The target is a nucleotidyltransferase from Cyanophyceae.

Target sequence: MRDYTERLKDIQEAITDIEKYAVRGEKAFFENELIQVWIIHHLQIIGEASSTIPESFTRLHSEIPWQDMKDFRNLVVHEYFRVNLDTVWSITQEEIPDLKQKINQILL

Starting nanobody binder, numbered sequentially: EVQLVESGGGVVQPGGSLRLSCVASRITDGIRMMAWYRQTPGNQRDWLATIMLSGSPTYADSVKGRFTVSRDNAKNTVYLQMNSLRPEDTALYYCRDELGGYWGQGTLVTVSS

Modelled complex:
Amino acid sequence: MRDYTERLKDIQEAITDIEKYAVRGEKAFFENELIQVWIIHHLQIIGEASSTIPESFTRLHSEIPWQDMKDFRNLVVHEYFRVNLDTVWSITQEEIPDLKQKINQILL
Amino acid sequence: EVQLVESGGGVVQPGGSLRLSCVASRITDGIRMMAWYRQTPGNQRDWLATIMLSGSPTYADSVKGRFTVSRDNAKNTVYLQMNSLRPEDTALYYCRDELGGYWGQGTLVTVSS
Repeated sequence: MRDYTERLKDIQEAITDIEKYAVRGEKAFFENELIQVWIIHHLQIIGEASSTIPESFTRLHSEIPWQDMKDFRNLVVHEYFRVNLDTVWSITQEEIPDLKQKINQILL
Repeated sequence: EVQLVESGGGVVQPGGSLRLSCVASRITDGIRMMAWYRQTPGNQRDWLATIMLSGSPTYADSVKGRFTVSRDNAKNTVYLQMNSLRPEDTALYYCRDELGGYWGQGTLVTVSS
């Protein structure tokens, strides 16, 4: 099994974990710090996993926005800037569903 | 250190349109996750839109359908096309580098009859 397959599965699992609480809705997200931390943490997992996938693979799958995913790692790594929670919520609603479909297609 | 300069603000009648620009300089790897905000006196800055490096946009409900965010990566520039403007859209408009936490100085939009 190629090394990048395990990273794709890590991304797939992190997406599932985000969905676990994102389904509680926008109000729950903005009112519950534990949900906020949970979602941000799993976005970072996606970013870390995507950063280790070799370019030989990412060039073959340009349909995936690899740099956008790598940037998820930066959402919490640097304490000098705060990510707007509106941006975090928009990522879970607009980016994550599309990413889910694309990762699932590769792993089929 | 990234520098962001907004432009394109001005005075417009209700129902009118404006296009704002945000030019980034002193950037090594190009602009990535960028956003637009606005601020009225005495209030916090309100998020309006975010655009990913891929060009994927998201919008606050208050501007969805009226505002369009876009980017020109070759020019390190992000745009906000504002249509069907209302007096409530009067504000100081800022762009932000979401990953670096850098703000521009803002450009004033006034919508008055």

The structures and binding outcomes here are model predictions, and experiments might tell a different story.

What comes of swapping S to R at position 56, where the binder's CDR2 serine hydrogen-bonds to the target's E95?

Prediction: The design is more likely to bind, by the model, and becomes the parent sequence. R56 packs against E95 and forms salt bridges with it and with the target's D98. Reaching this acidic patch probably outweighs having the target's positive K102 nearby.

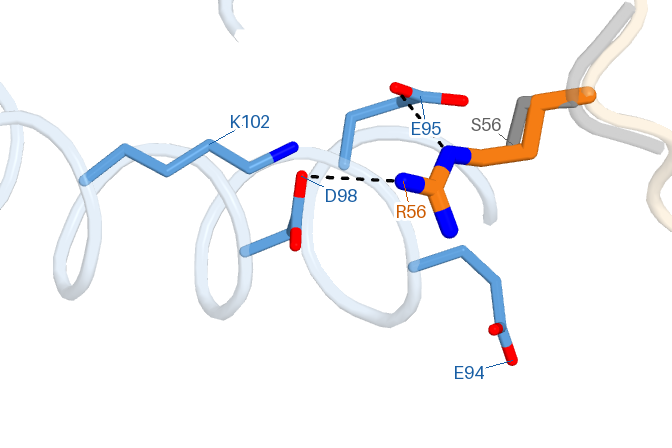
S to R at position 56 beside target E94, E95, D98 and K102, with the old side chain gray, the new one orange and target residues blue. Each close-up shows one of several predicted models, with close polar atoms joined by dashes; a bond that most other predictions lack is treated as absent in the text.

How does M to Y at position 52 fare, given that this CDR2 methionine rests against the target's D68?

Prediction: This swap is predicted to be very harmful and is dropped. Y52 still meets D68, but the binder's T50 and T58 lose their hydrogen bonds to target T87 and S90. A rigid ring may fit poorly where a flexible chain sat, unsettling its neighbors.

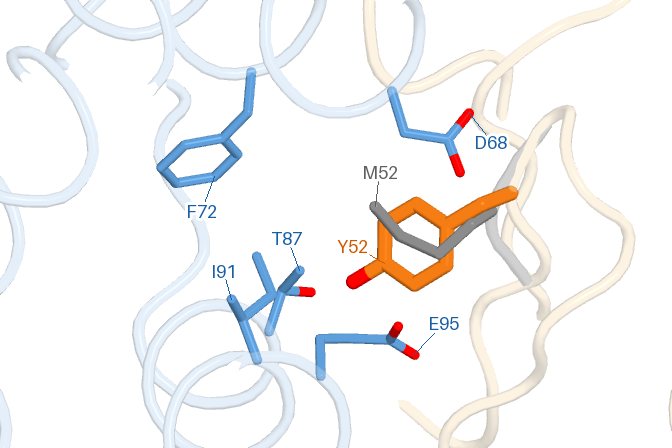
M to Y at position 52, with target D68, F72, T87, I91 and E95.

What about R to P at position 56, where arginine pairs with the target's E95 and D98?

Prediction: By the model, the design is less likely to bind, so R56 stays. Proline still touches E95, but both salt bridges vanish and the binder shifts on the target. The missing charge is a likely cause, and proline may also constrain the loop.

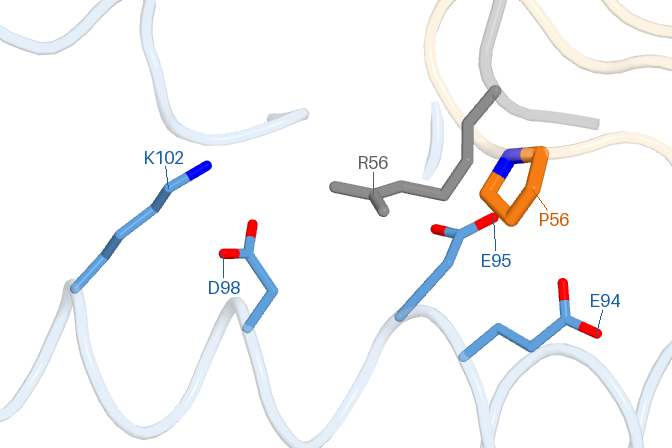
R to P at position 56, with target E94, E95, D98 and K102.

Suppose S to G at position 54 comes with R to K at position 56. The CDR2 serine hydrogen-bonds to target D68 through both backbone and side chain, and the arginine bridges to E95 and D98. What follows?

Prediction: The pair is predicted to be very harmful and is not kept. G54 retains only the backbone bond, and K56 pairs only with D98. Both positions give up polar contacts, so either swap could be responsible.

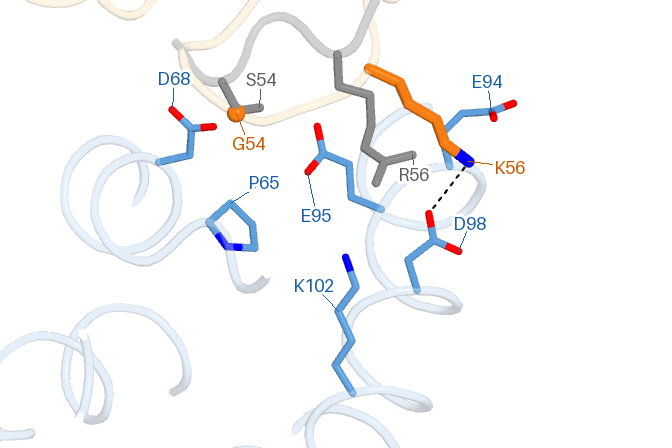
S to G at position 54 and R to K at position 56, with target P65, D68, E94, E95, D98 and K102.

What does R to N at position 32 do, when this CDR1 arginine lies against target Q67 and D71 and forms a salt bridge with the latter?

Prediction: It leaves the design far less likely to bind, by the model, and R32 stays. N32 only grazes D71, and the binder's E98 loses a hydrogen bond to target T87. Asparagine seems too short for this spot and offers the aspartate no opposite charge.

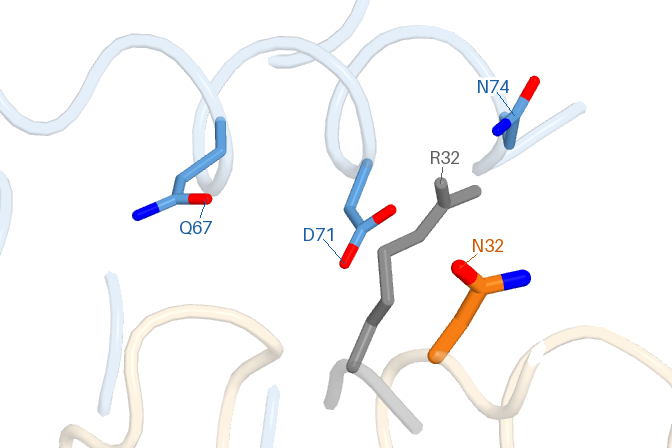
R to N at position 32, with target Q67, D71 and N74.

What happens with T to S at position 58 and G to R at position 100? The CDR2 threonine hydrogen-bonds to target S90 and packs against S90 and E94, while the CDR3 glycine just brushes F81.

Prediction: Together the swaps are predicted to be helpful, and both enter the parent sequence. S58 keeps the hydrogen bond with less packing, and R100 still hardly meets F81. These contacts do not explain the gain, and neither swap can be credited alone.

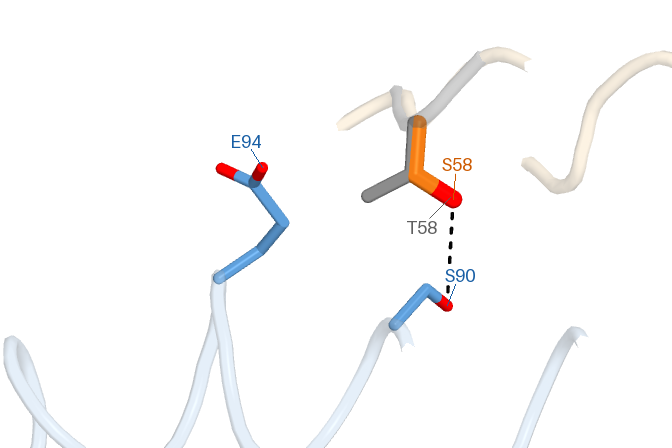
T to S at position 58, with target S90 and E94.

How about S to T at position 54 with R to Y at position 96? The serine holds target D68, and the CDR3 arginine hydrogen-bonds to the backbone of target R82.

Prediction: The model makes this design less likely to bind, and it is set aside. T54 packs on target P65 and keeps its backbone bond to D68, but loses the side-chain bond. Y96 only skims target H78, V83 and N84. Either lost hydrogen bond might account for the decline.

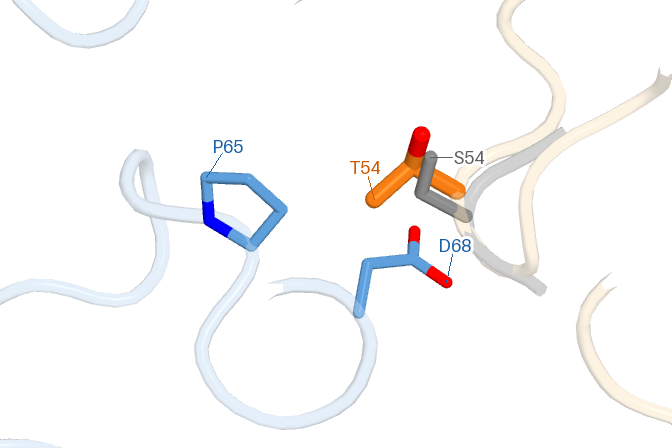
S to T at position 54, with target P65 and D68.

And G to D at position 101, a CDR3 residue in only faint contact with the target's F81?

Prediction: The swap is predicted to be harmless, though it brings no gain and is not carried forward. D101 has no lasting contact with the target, which probably explains why the added charge matters so little.

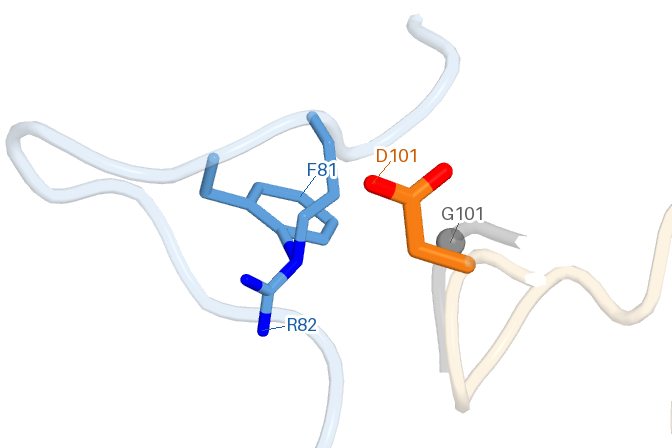
G to D at position 101, with target F81 and R82.

What if CDR2 takes M to H at position 52 and L to Y at position 53? The methionine sits against target D68, and the leucine packs on Q67 while its backbone bonds to D68.

Prediction: The design is much less likely to bind, by the model, and neither swap is kept. The binder shifts, with H52 hydrogen-bonding to target S90 and E95 and Y53 barely reaching D68 and E95. The binder's S54 also loses its backbone bond to D68. The new bonds apparently cannot make up for the loop's loosened hold there.

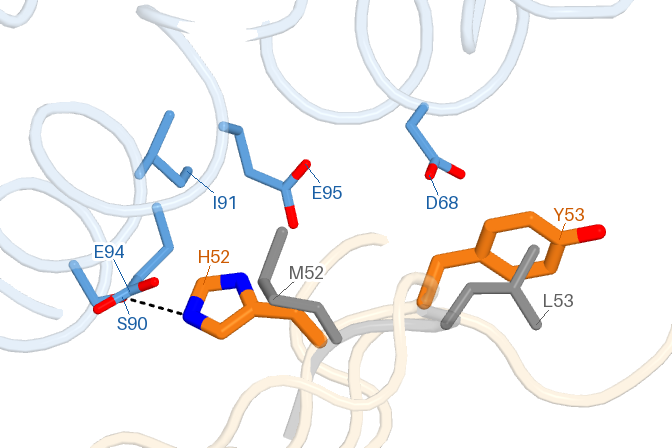
M to H at position 52 and L to Y at position 53, with the old binder overlaid on the new pose and target D68, S90, I91, E94 and E95 drawn.

What is the effect of R to I at position 100, where arginine scarcely touches the target's F81?

Prediction: The swap is predicted to be strongly harmful, so R100 remains. The binder moves, I100 packs against target D71, and the binder's R32 loses its packing on Q67 and D71. Isoleucine may favor a different seating of CDR3, though arginine's own slight contact does not explain so large a loss.

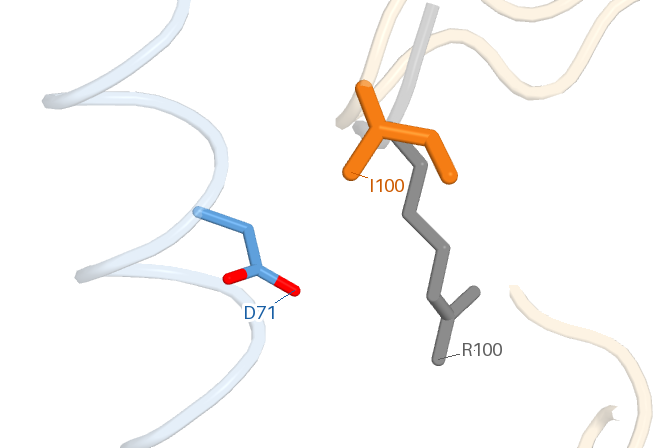
R to I at position 100 near target D71, with the old binder overlaid on the new pose.

How does R to N at position 32 do alongside L to M at position 99? The arginine and the CDR3 leucine both lie against target D71, and the arginine also meets Q67.

Prediction: By the model, this design is far less likely to bind, and the parent sequence stands. N32 hydrogen-bonds to D71 without a salt bridge, while M99 packs on target N74 instead of D71. Asparagine was already costly alone, so it may explain much of the drop.

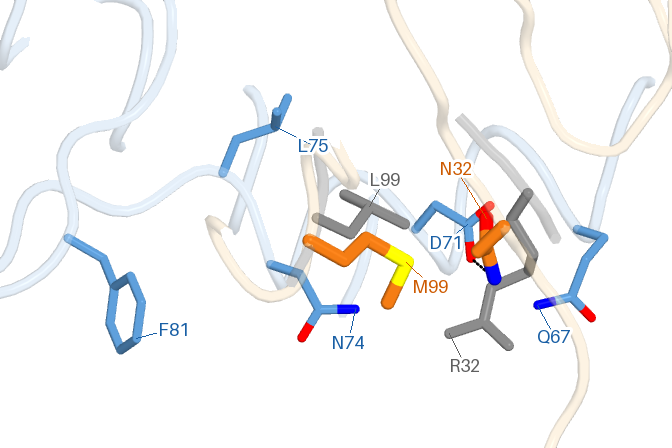
R to N at position 32 and L to M at position 99, with target Q67, D71, N74, L75 and F81.

What results from L to Y at position 53 with S to A at position 58? The leucine contacts target Q67 and D68, and the serine hydrogen-bonds to S90.

Prediction: This combination is predicted to be helpful and becomes the parent sequence. Y53 keeps both of leucine's contacts, while A58 gives up the hydrogen bond. The binder's T50 now packs on target T87, and its M52 on I91 and E95, although R56 loses its salt bridge to E95. Closer packing may explain the gain, which cannot be assigned to one swap. Tyrosine's acceptance here also points to H52 as the trouble in their earlier pairing.

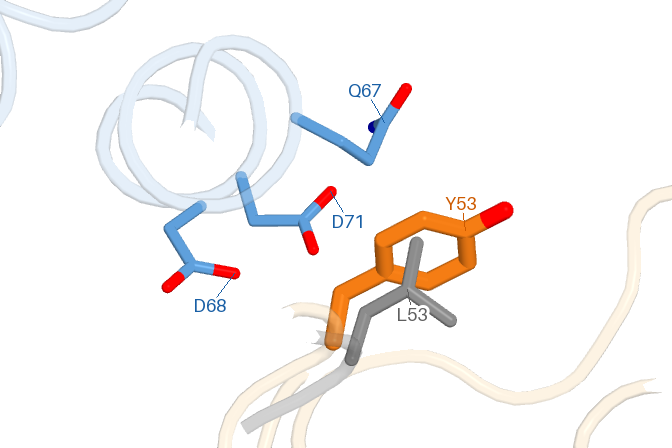
L to Y at position 53, with target Q67, D68 and D71.

What about R to G at position 96 and L to F at position 99? In the current parent sequence, the arginine packs against target F81 and the leucine against D71 and N74.

Prediction: The pair is predicted to be very harmful and is discarded. G96 has no stable target contact, while F99 touches the same residues leucine did. Losing the arginine's packing or crowding in a ring could each disturb CDR3.

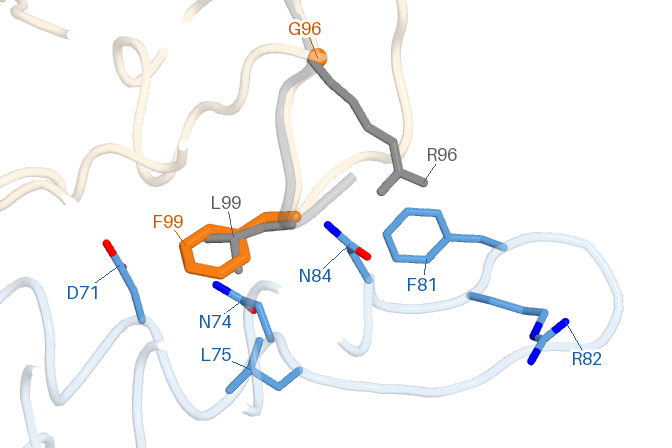
R to G at position 96 and L to F at position 99, with target D71, N74, L75, F81, R82 and N84.

What if E to Y at position 98 accompanies L to F at position 99? The CDR3 glutamate hydrogen-bonds to target T87, and the leucine lies on D71 and N74.

Prediction: The design is much less likely to bind, by the model, and is dropped. Its placement on the target is too uncertain for new contacts to be described. Adjacent aromatic rings may be too bulky here, but that is a guess.

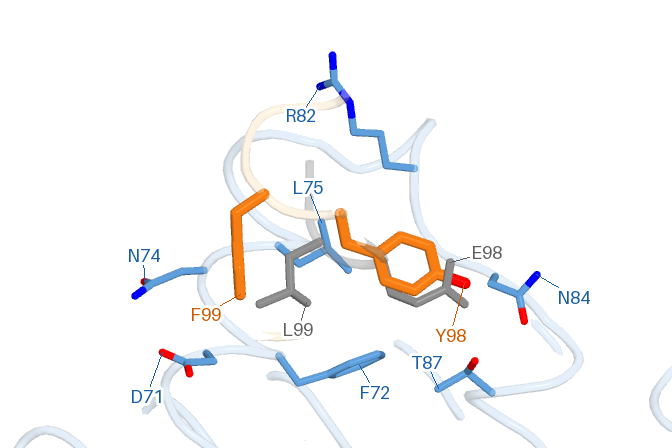
E to Y at position 98 and L to F at position 99, with target D71, F72, N74, L75, R82, N84 and T87.

How do R to K at position 32 and R to Y at position 100 fare? The first arginine packs on target Q67 and D71, forming a salt bridge with D71, and the second grazes F81.

Prediction: Jointly they are predicted to be harmless, but with no advantage they are not adopted. K32 keeps the packing without the salt bridge, and Y100 only brushes target N74 and F81. This suggests that a long, positive side chain at position 32 can serve even without that bridge.

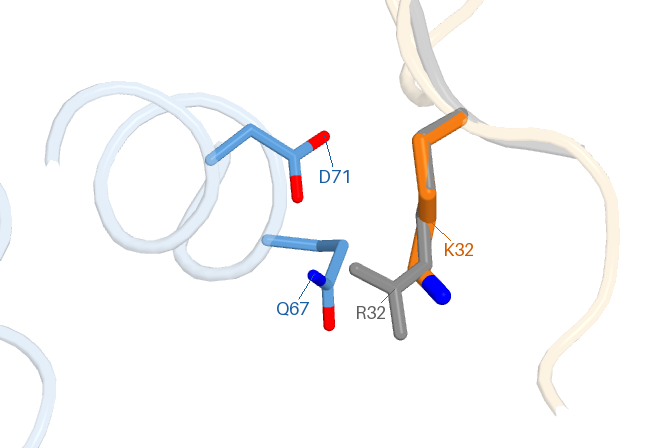
R to K at position 32, with target Q67 and D71.

What comes of M to L at position 52 with Y to L at position 53? The methionine packs against target D68, I91 and E95, while the tyrosine rests on Q67 and bonds through its backbone to D68.

Prediction: By the model, the design is far less likely to bind, so the parent sequence is unchanged. L52 moves over to target S90 and E94, and the backbone of L53 bonds to E95 instead of D68. Since earlier parents carried L53, the branched leucine at position 52 is the likelier cause.

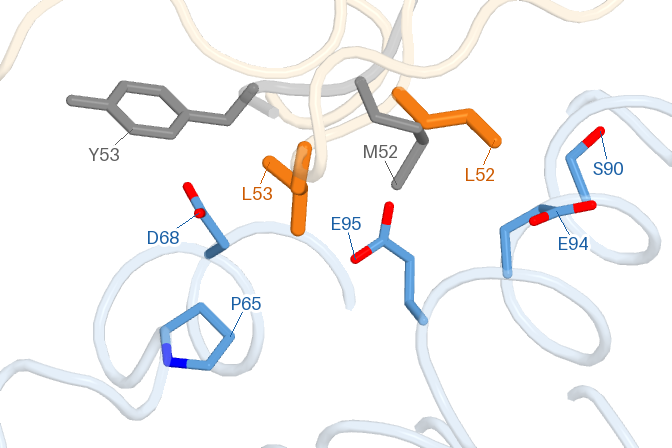
M to L at position 52 and Y to L at position 53, with the old binder overlaid on the new pose and target P65, D68, S90, E94 and E95 drawn.

Which design comes out best overall?

Prediction: The one carrying Y53, R56, A58 and R100 is far more likely to bind than the starting nanobody, by the model, and its interface is predicted with confidence.

Its sequence: EVQLVESGGGVVQPGGSLRLSCVASRITDGIRMMAWYRQTPGNQRDWLATIMYSGRPAYADSVKGRFTVSRDNAKNTVYLQMNSLRPEDTALYYCRDELRGYWGQGTLVTVSS

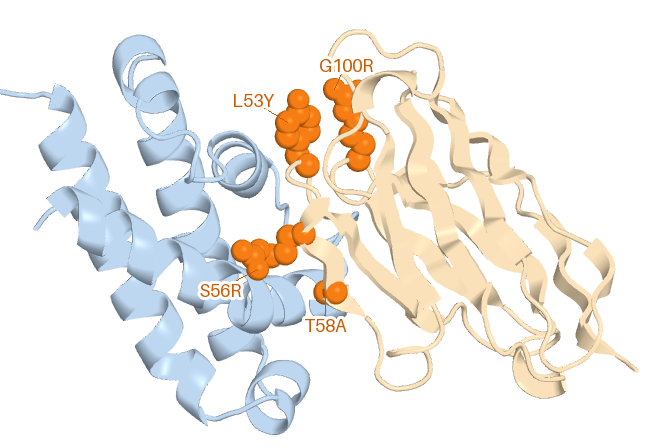
The whole final complex, with the target pale blue, the binder pale orange and side chains that differ from the start as orange spheres.

What does this target want from a binder?

The predictions favor long, positive side chains facing its acidic helical surface: arginine at binder position 56 near target E95 and D98, and arginine or perhaps lysine at 32 against Q67 and D71. In CDR2 they favor flexible methionine at 52, tyrosine or leucine at 53 and serine at 54 to hold target D68, with a small residue sufficient at 58.

In CDR3 they favor keeping R96 against target F81, E98 bonded to T87, and L99 on D71 and N74, although these were only changed in pairs. The binder's M33, Y37, W47 and T50, never swapped, complete the interface along target L75, N84, D86, T87 and I91.

The predictions argue against asparagine at 32, proline at 56, isoleucine at 100 and rings or branching at 52. Phenylalanine at 99 is also suspect, as both designs carrying it are predicted to be much less likely to bind.